Substitutions in a minibinder against ribosome-binding factor A

The target was ribosome-binding factor A from Ichthyocystis, a member of a protein family that helps the small ribosomal subunit mature. The site combined a stretch of β-sheet and a neighboring loop with a charged helix near the N-terminus and a partly hydrophobic helix at the C-terminus.

Target sequence: MRKKGKLVDKGRRCLQVGDQIREEISRVVRLHLNDPRVPPLTITDVRLVPDFLSAKVFFVPFACSIDVERRSEISAALNSASGFIRSHLYQVLRIKNVPALTFFYDDLFDRASHISSLIDKAIASS

Starting binder, 63 residues: QREEYLREYLSFSSRLAIAYGIFLKKVAKGELSEEEREESEELFREAFKVEKARYYMWKDAAQ

Modelled complex:
């Protein structure tokens, strides 16, 4: 595989900006979005789409187990508020081009129990 | 609540680190078939995503 470890001038800066965007989206949703359909939640990932004009934003509510209909309701509420959220990011982060945001439920935790058991199995075989 | 997210993060993170170390030793010793290595790489890729998500849940629960 490969080459030298990427030295990171740009990679590190992209990660720092992505983490700032994640934190600010999470803060806006918790503190400024007044929509009863949106429960307490965290943003788990922000991914730029290849054209860099938009970003996929993945979220998980703090509550356990949320059915598919409720996930769709939360996603729709966040997506209907995306302009409000984007507008706040322009003001706070002072970045020239805030990508358009699309919100998706992060289904990672649906698989987390299985992943944890496989990790534990790997430890036990040692 | 917030302390439970911290416990979940720390518990998962420490177990993941141990499992990943075992995996890396097996790779270095040539003890895995290509299929076993690929399955493990996928598992660890997903596990690191879970670890990061648990970290953010704890961080954001502090408000």
């Amino acid at each position: 595989m490969r080459k030298k470890g990427k030295l990171v001038d740009k990679g590190r800066r992209c990660l720092q900006v992505g983490d700032q965007i994640r934190e600010e989206i999470s803060r806006v949703v918790r503190l400024h979005l007044n929509d009863p359909r949106v429960p307490p939640l965290t943003i788990t990932d922000v991914r730029l789409v290849p054209d860099f004009l938009s970003a996929k934003v993945f979220f998980v509510p703090f509550a356990c187990s949320i059915d598919v209909e409720r996930r769709s309701e939360i996603s729709a509420a966040l997506n209907s508020a995306s302009g409000f959220i984007r507008s706040h990011l322009y003001q706070v982060l002072r970045i020239k081009n805030v990508p358009a945001l699309t919100f998706f439920y992060d289904d990672l935790f649906d698989r987390a129990s299985h992943i944890s058991s496989l990790i534990d199995k790997a430890i036990a075989s040692s | 609540q917030r302390e439970e997210y911290l416990r979940e993060y720390l518990s998962f993170s420490s177990r993941l680190a141990i499992a990943y170390g075992i995996f890396l030793k097996k790779v270095a010793k040539g003890e895995l078939s290509e299929e076993e290595r690929e399955e493990s790489e996928e598992l660890f890729r997903e596990a690191f995503k879970v670890e990061k998500a648990r970290y953010y849940m704890w961080k954001d629960a502090a408000q």

The binder's first helix lay mostly along the target's C-terminal helix, while its second ran from there across the sheet to target R22, E23 and S26. All structures were computed, and each change in binding reflects how a model rated the variant's interface, with nothing measured. Every round made one substitution in the template, meaning the best design up to that point.

1. With M57I, predicted binding was essentially unaffected. M57, on the binder's second helix, had rested against target T42, V60, F62 and F109. Isoleucine kept the two phenylalanines and lost the other two contacts, which suggests that a branched hydrophobic side chain could cover enough of this patch. The template stayed as it was.

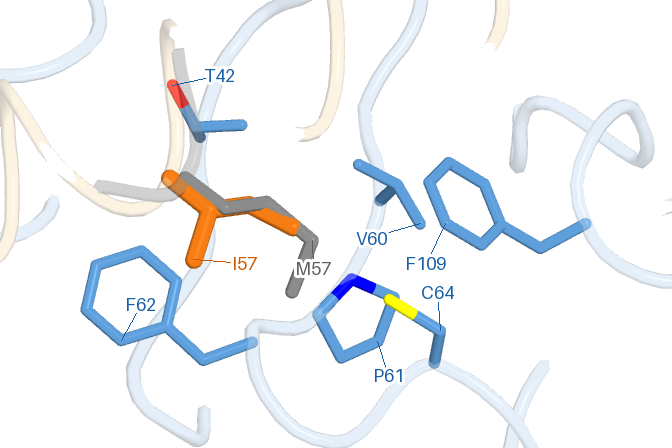
M57I beside target T42, V60, F62 and F109, with the old side chain gray, the new one orange and target residues blue. Dashes in these pictures mark polar contacts in a single prediction; some don't hold up in repeat predictions, and the text doesn't count them.

2. Carrying K49L, the modelled complex appeared about as stable as the template's. The second-helix lysine had touched target L108 while sitting close to the like charge of target R47. Leucine kept the L108 contact and removed that pairing, but any repulsion was apparently too mild to matter. K49 was retained.

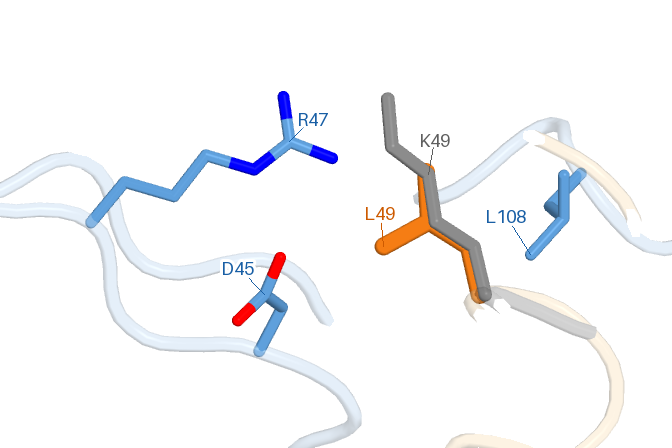
K49L with target D45, R47 and L108.

3. With R15K, the binder was predicted to form a stronger interaction than the template did. On the first helix, arginine had made a hydrogen bond to target S116 and a salt bridge to target D120, and had touched target I123. Lysine kept both polar links but let go of I123. Target I119 gained binder F12 as a neighbor and lost binder A19, L43 and F44, so the contacts offered no clear reason for the gain. R15K was carried forward.

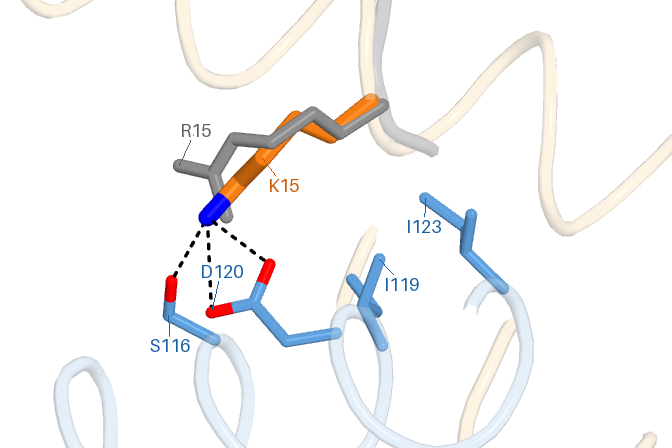
R15K with target S116, I119, D120 and I123.

4. The Q63L variant probably bound about equally well, going by the prediction. The binder's terminal glutamine had hydrogen-bonded to target R30. Leucine leaned on target R27 instead and held R30 through its backbone, while binder K59 lost its salt bridge to target E23. This end of the chain seemed adaptable, and the template kept Q63.

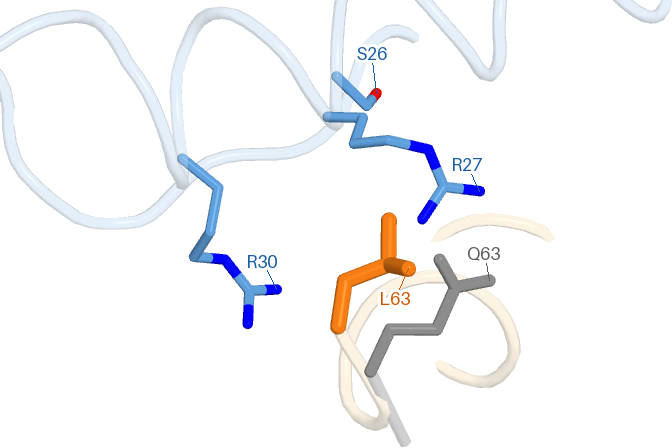
Q63L near target S26, R27 and R30.

5. As for F12K, predicted binding suffered. The first-helix phenylalanine had lain against target S116 and I119. Lysine gave up that packing and hydrogen-bonded to S116, while binder K15 lost its own bond to that serine. Surrendering a nonpolar surface merely to move a hydrogen bond was likely a poor trade, and F12 stayed.

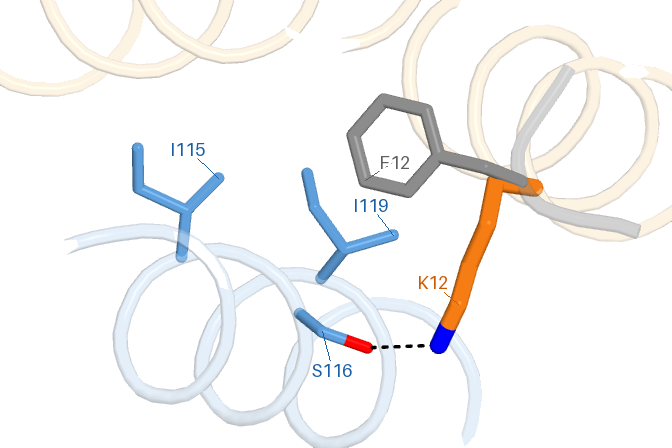
F12K facing target I115, S116 and I119.

6. The complex carrying D60A appeared less stable in the model. Near the end of the binder's second helix, D60 had formed a salt bridge with target R22 and hydrogen bonds with target S26 and T42. Alanine could make none of these and only touched target F62, and the bridge from binder K59 to target E23 went too. Losing this polar network plausibly explained the drop. The substitution was discarded.

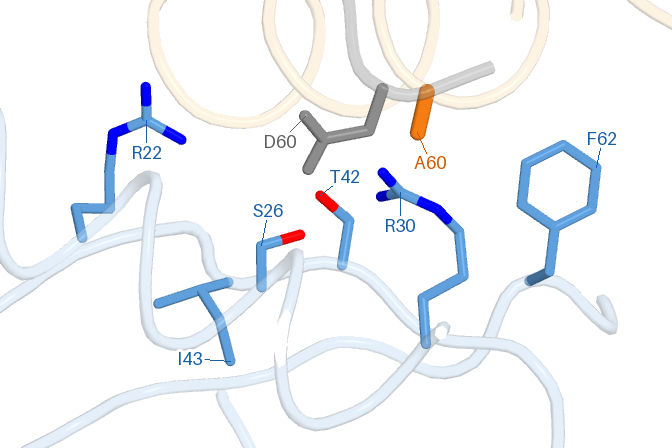
D60A among target R22, S26, R30, T42 and F62.

7. Carrying M57S, the binder formed a far weaker predicted interaction than the template. Methionine had reached target T42, F62 and F109, whereas serine hardly grazed them. Since isoleucine had been tolerated, the likely problem was that a short, polar side chain left the hydrophobic patch uncovered. M57 remained.

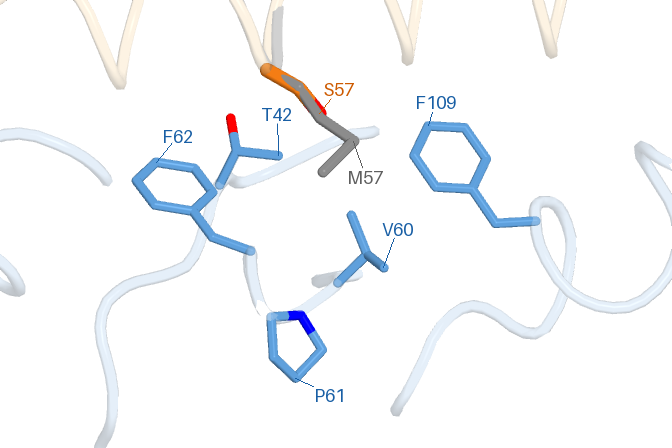
M57S with target T42, V60, F62 and F109.

8. The A19P variant was expected to bind worse. Alanine, within the binder's first helix, had sat against target I123, and proline made only glancing contact there. Further back along the helix, binder F12 came away from target S116 and I119, and binder K15 lost its hydrogen bond. Proline lacks the backbone NH that a helix relies on, so a distortion may have shifted the whole stretch. It was not kept.

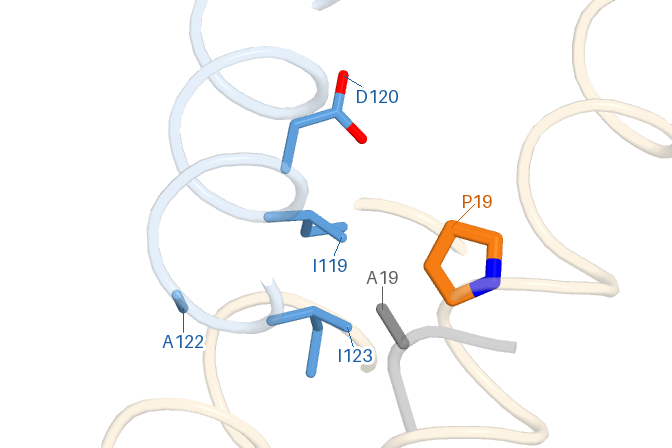
A19P beside target I119, D120, A122 and I123.

9. With R54Q, predicted binding improved. Both arginine and glutamine touched target F109 from the binder's second helix. Elsewhere, binder K15, A19 and L43 gained contact with target I119, while binder F12 lost it. A shorter, neutral side chain may have let the helices settle more closely, though the unchanged local contact did not establish that. The template became R15K/R54Q.

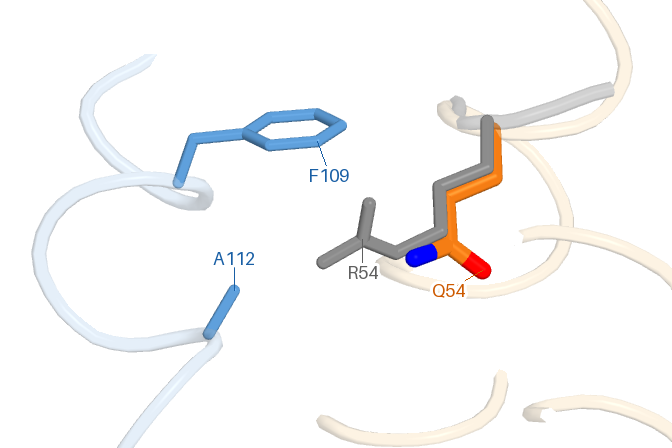
R54Q next to target F109 and A112.

10. Carrying D60N, the complex appeared less stable than the template's in the prediction. Asparagine kept the hydrogen bond to target T42 and touched target F62, but lost the salt bridge to target R22 and the bond to target S26. A new hydrogen bond from binder Y56 to R22 did not make up the difference. Because asparagine is nearly the same shape as aspartate, the result pointed to the negative charge. D60 stayed.

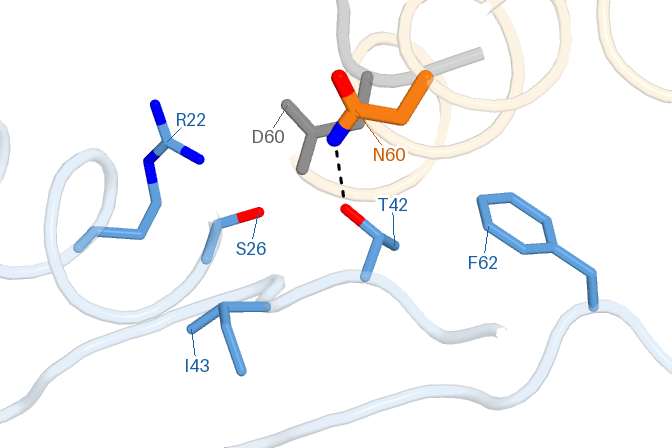
D60N with target R22, S26, T42 and F62.

11. With A53Y, the binder's modelled interaction was weaker. Tyrosine met the same target residues from the second helix as alanine had, T44 and F109. On the first helix, however, binder K15 lost target S116 and I119, and binder A19 lost target I123. The rigid ring may have fitted only by nudging the binder out of position. The template was unchanged.

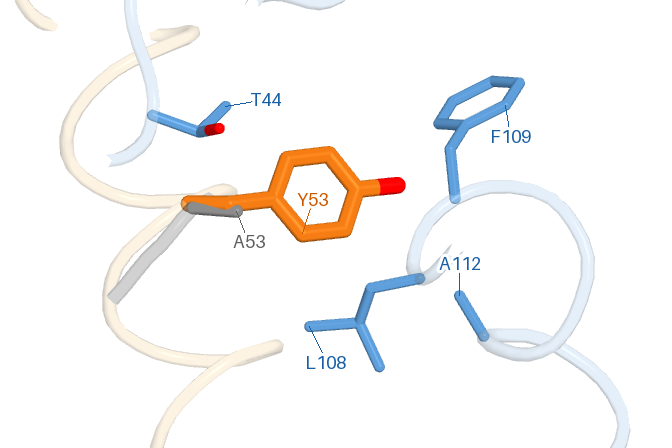
A53Y among target T44, L108, F109 and A112.

12. The F12Y variant probably bound far worse, according to the model. Phenylalanine had been touching target S116 in this template, whereas tyrosine lay against target I119. Binder K15 lost its hydrogen bond to S116 and its packing against target I119 and D120. The added hydroxyl gained no hydrogen bond to the target and may have displaced the ring, disturbing K15 as lysine at position 12 had also done. F12 was retained.

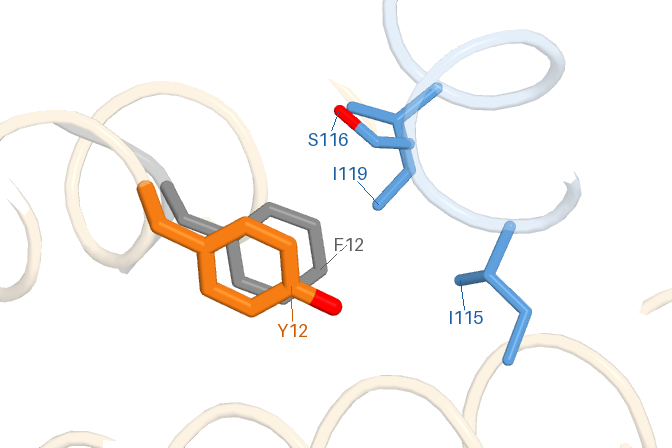
F12Y with target I115, S116 and I119.

13. As for A47L, predicted binding suffered severely. The second-helix alanine had only brushed target I115 and I119, and with leucine the model could not place the binder reliably, so there were no new contacts to read. The alanine probably marked a spot where the helices passed too closely for a larger side chain. A47 stayed.

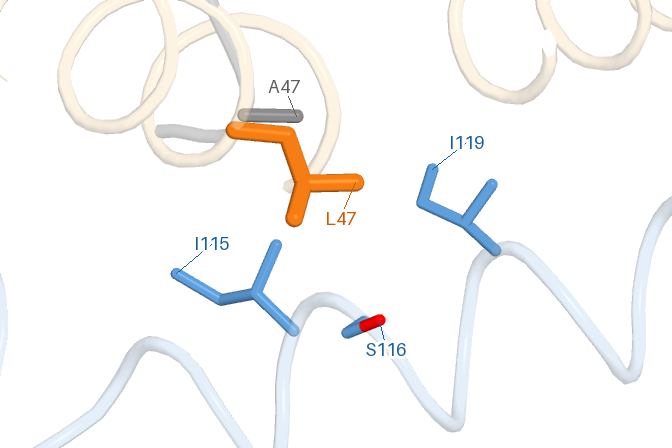
A47L superimposed on the earlier design's pose, with target I115, S116 and I119.

14. The complex carrying Q54G appeared far less stable when modelled. Glutamine had rested on target F109, which glycine scarcely reached, and binder M57 lost contact with target V60. Glycine also favors helices much less than glutamine or arginine does, so it may have loosened the segment presenting M57. The template kept Q54.

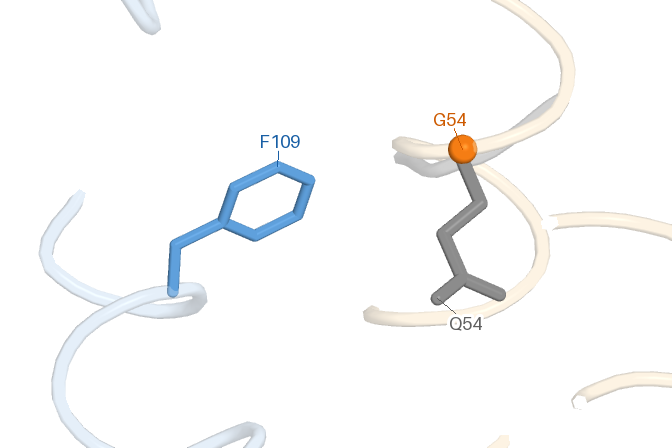
Q54G beside target F109.

15. Carrying A53M, the binder formed a stronger predicted interaction than the template. Methionine touched target T44 and F109, as alanine had. Binder V50 gained target I115, while binder K49 lost target L108 and binder Q54 lost F109. A flexible nonpolar chain presumably filled space that the stiff tyrosine ring could not use as comfortably. The gain also suggested that the contact between Q54 and F109 was dispensable. A53M joined the template.

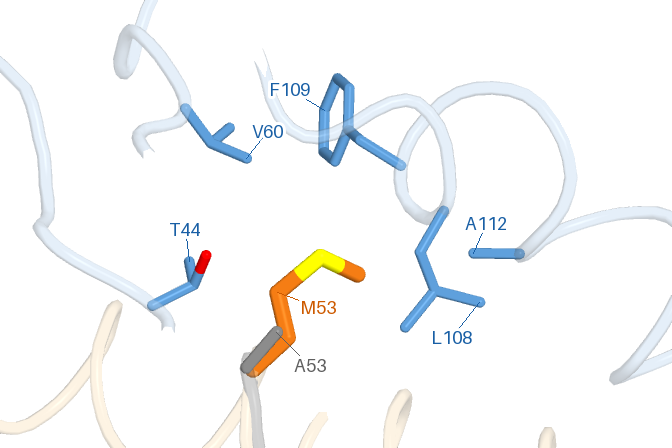
A53M with target T44, V60, L108, F109 and A112.

16. The M57D variant was predicted to bind far worse. Methionine had covered target T42, V60 and F109, and with aspartate no dependable arrangement of the complex emerged. A carboxylate is costly to bury against nonpolar residues, an explanation consistent with the loss seen for serine and the tolerance of isoleucine. M57 was kept.

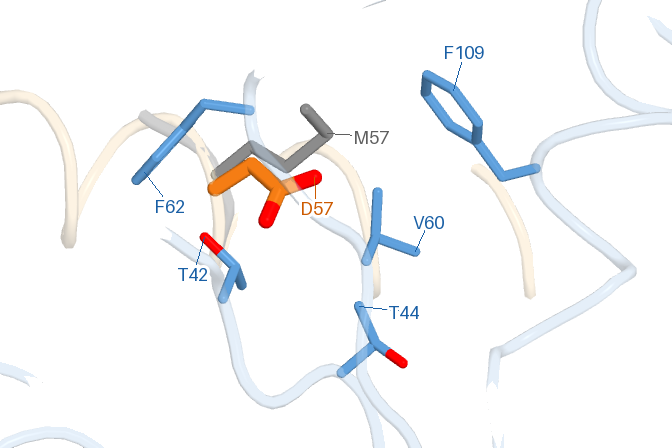
M57D overlaid on the earlier design's pose, with target T42, V60, F62 and F109.

17. With D60S, predicted binding fell sharply. Serine touched target T42 and F62 but made neither aspartate's salt bridge to target R22 nor its hydrogen bond to target S26. Binder M57 also lost T42, and binder K59 lost its bridge to target E23. As with alanine and asparagine, the missing charge was the likely cause, although the contacts did not show why this drop was larger. D60 remained.

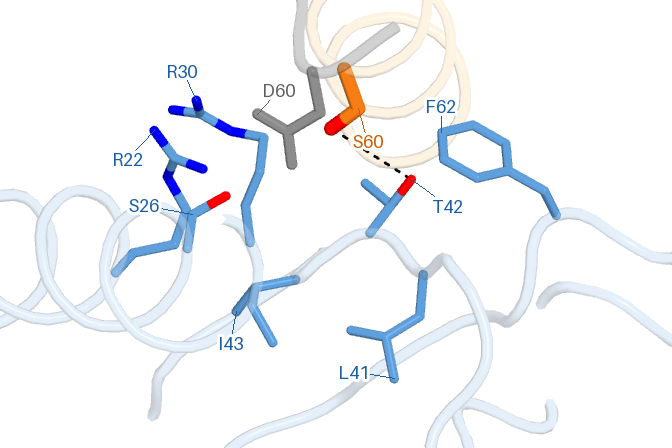
D60S among target R22, S26, R30, T42 and F62.

The best design overall was R15K/A53M/R54Q. It had a confidently modelled interface and was predicted to bind far better than the starting binder.

Final sequence: QREEYLREYLSFSSKLAIAYGIFLKKVAKGELSEEEREESEELFREAFKVEKMQYYMWKDAAQ

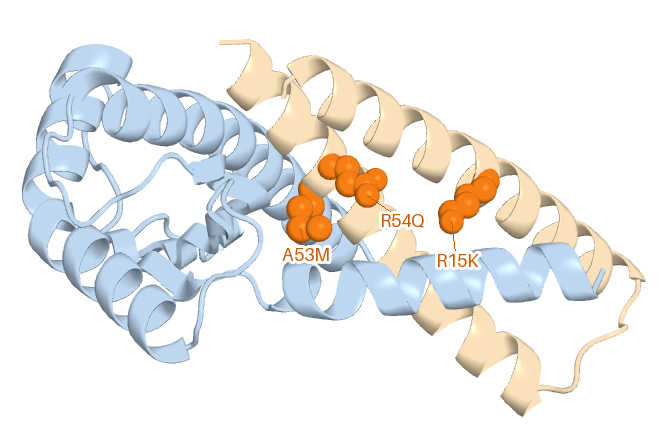
The whole final complex, with the target pale blue, the binder pale orange and the side chains that differ from the start as orange spheres.

Taken together, the predictions favored hydrophobic cover from the binder's second helix over target T42, T44, V60 and F109. That meant methionine or isoleucine at binder position 57, avoiding serine and aspartate, and flexible methionine at 53 over either alanine or tyrosine. Beside this patch they favored aspartate at binder position 60, paired with target R22 and S26, since all three neutral replacements lowered predicted binding. At binder position 54, glutamine was preferred to arginine, and glycine was best avoided.

Along the target's C-terminal helix, the predictions favored phenylalanine at binder position 12 over lysine or tyrosine, and lysine at 15 to engage target S116 and D120. They also favored alanine at binder positions 19 and 47, facing target I123 and I119, and argued against proline at the former and leucine's bulk at the latter. Binder positions 49 and 63 each accepted leucine with little predicted effect. Other contacts, such as binder Y5 with target F62 and binder E46 with target R111, were present in the final model but were never tested by substitution.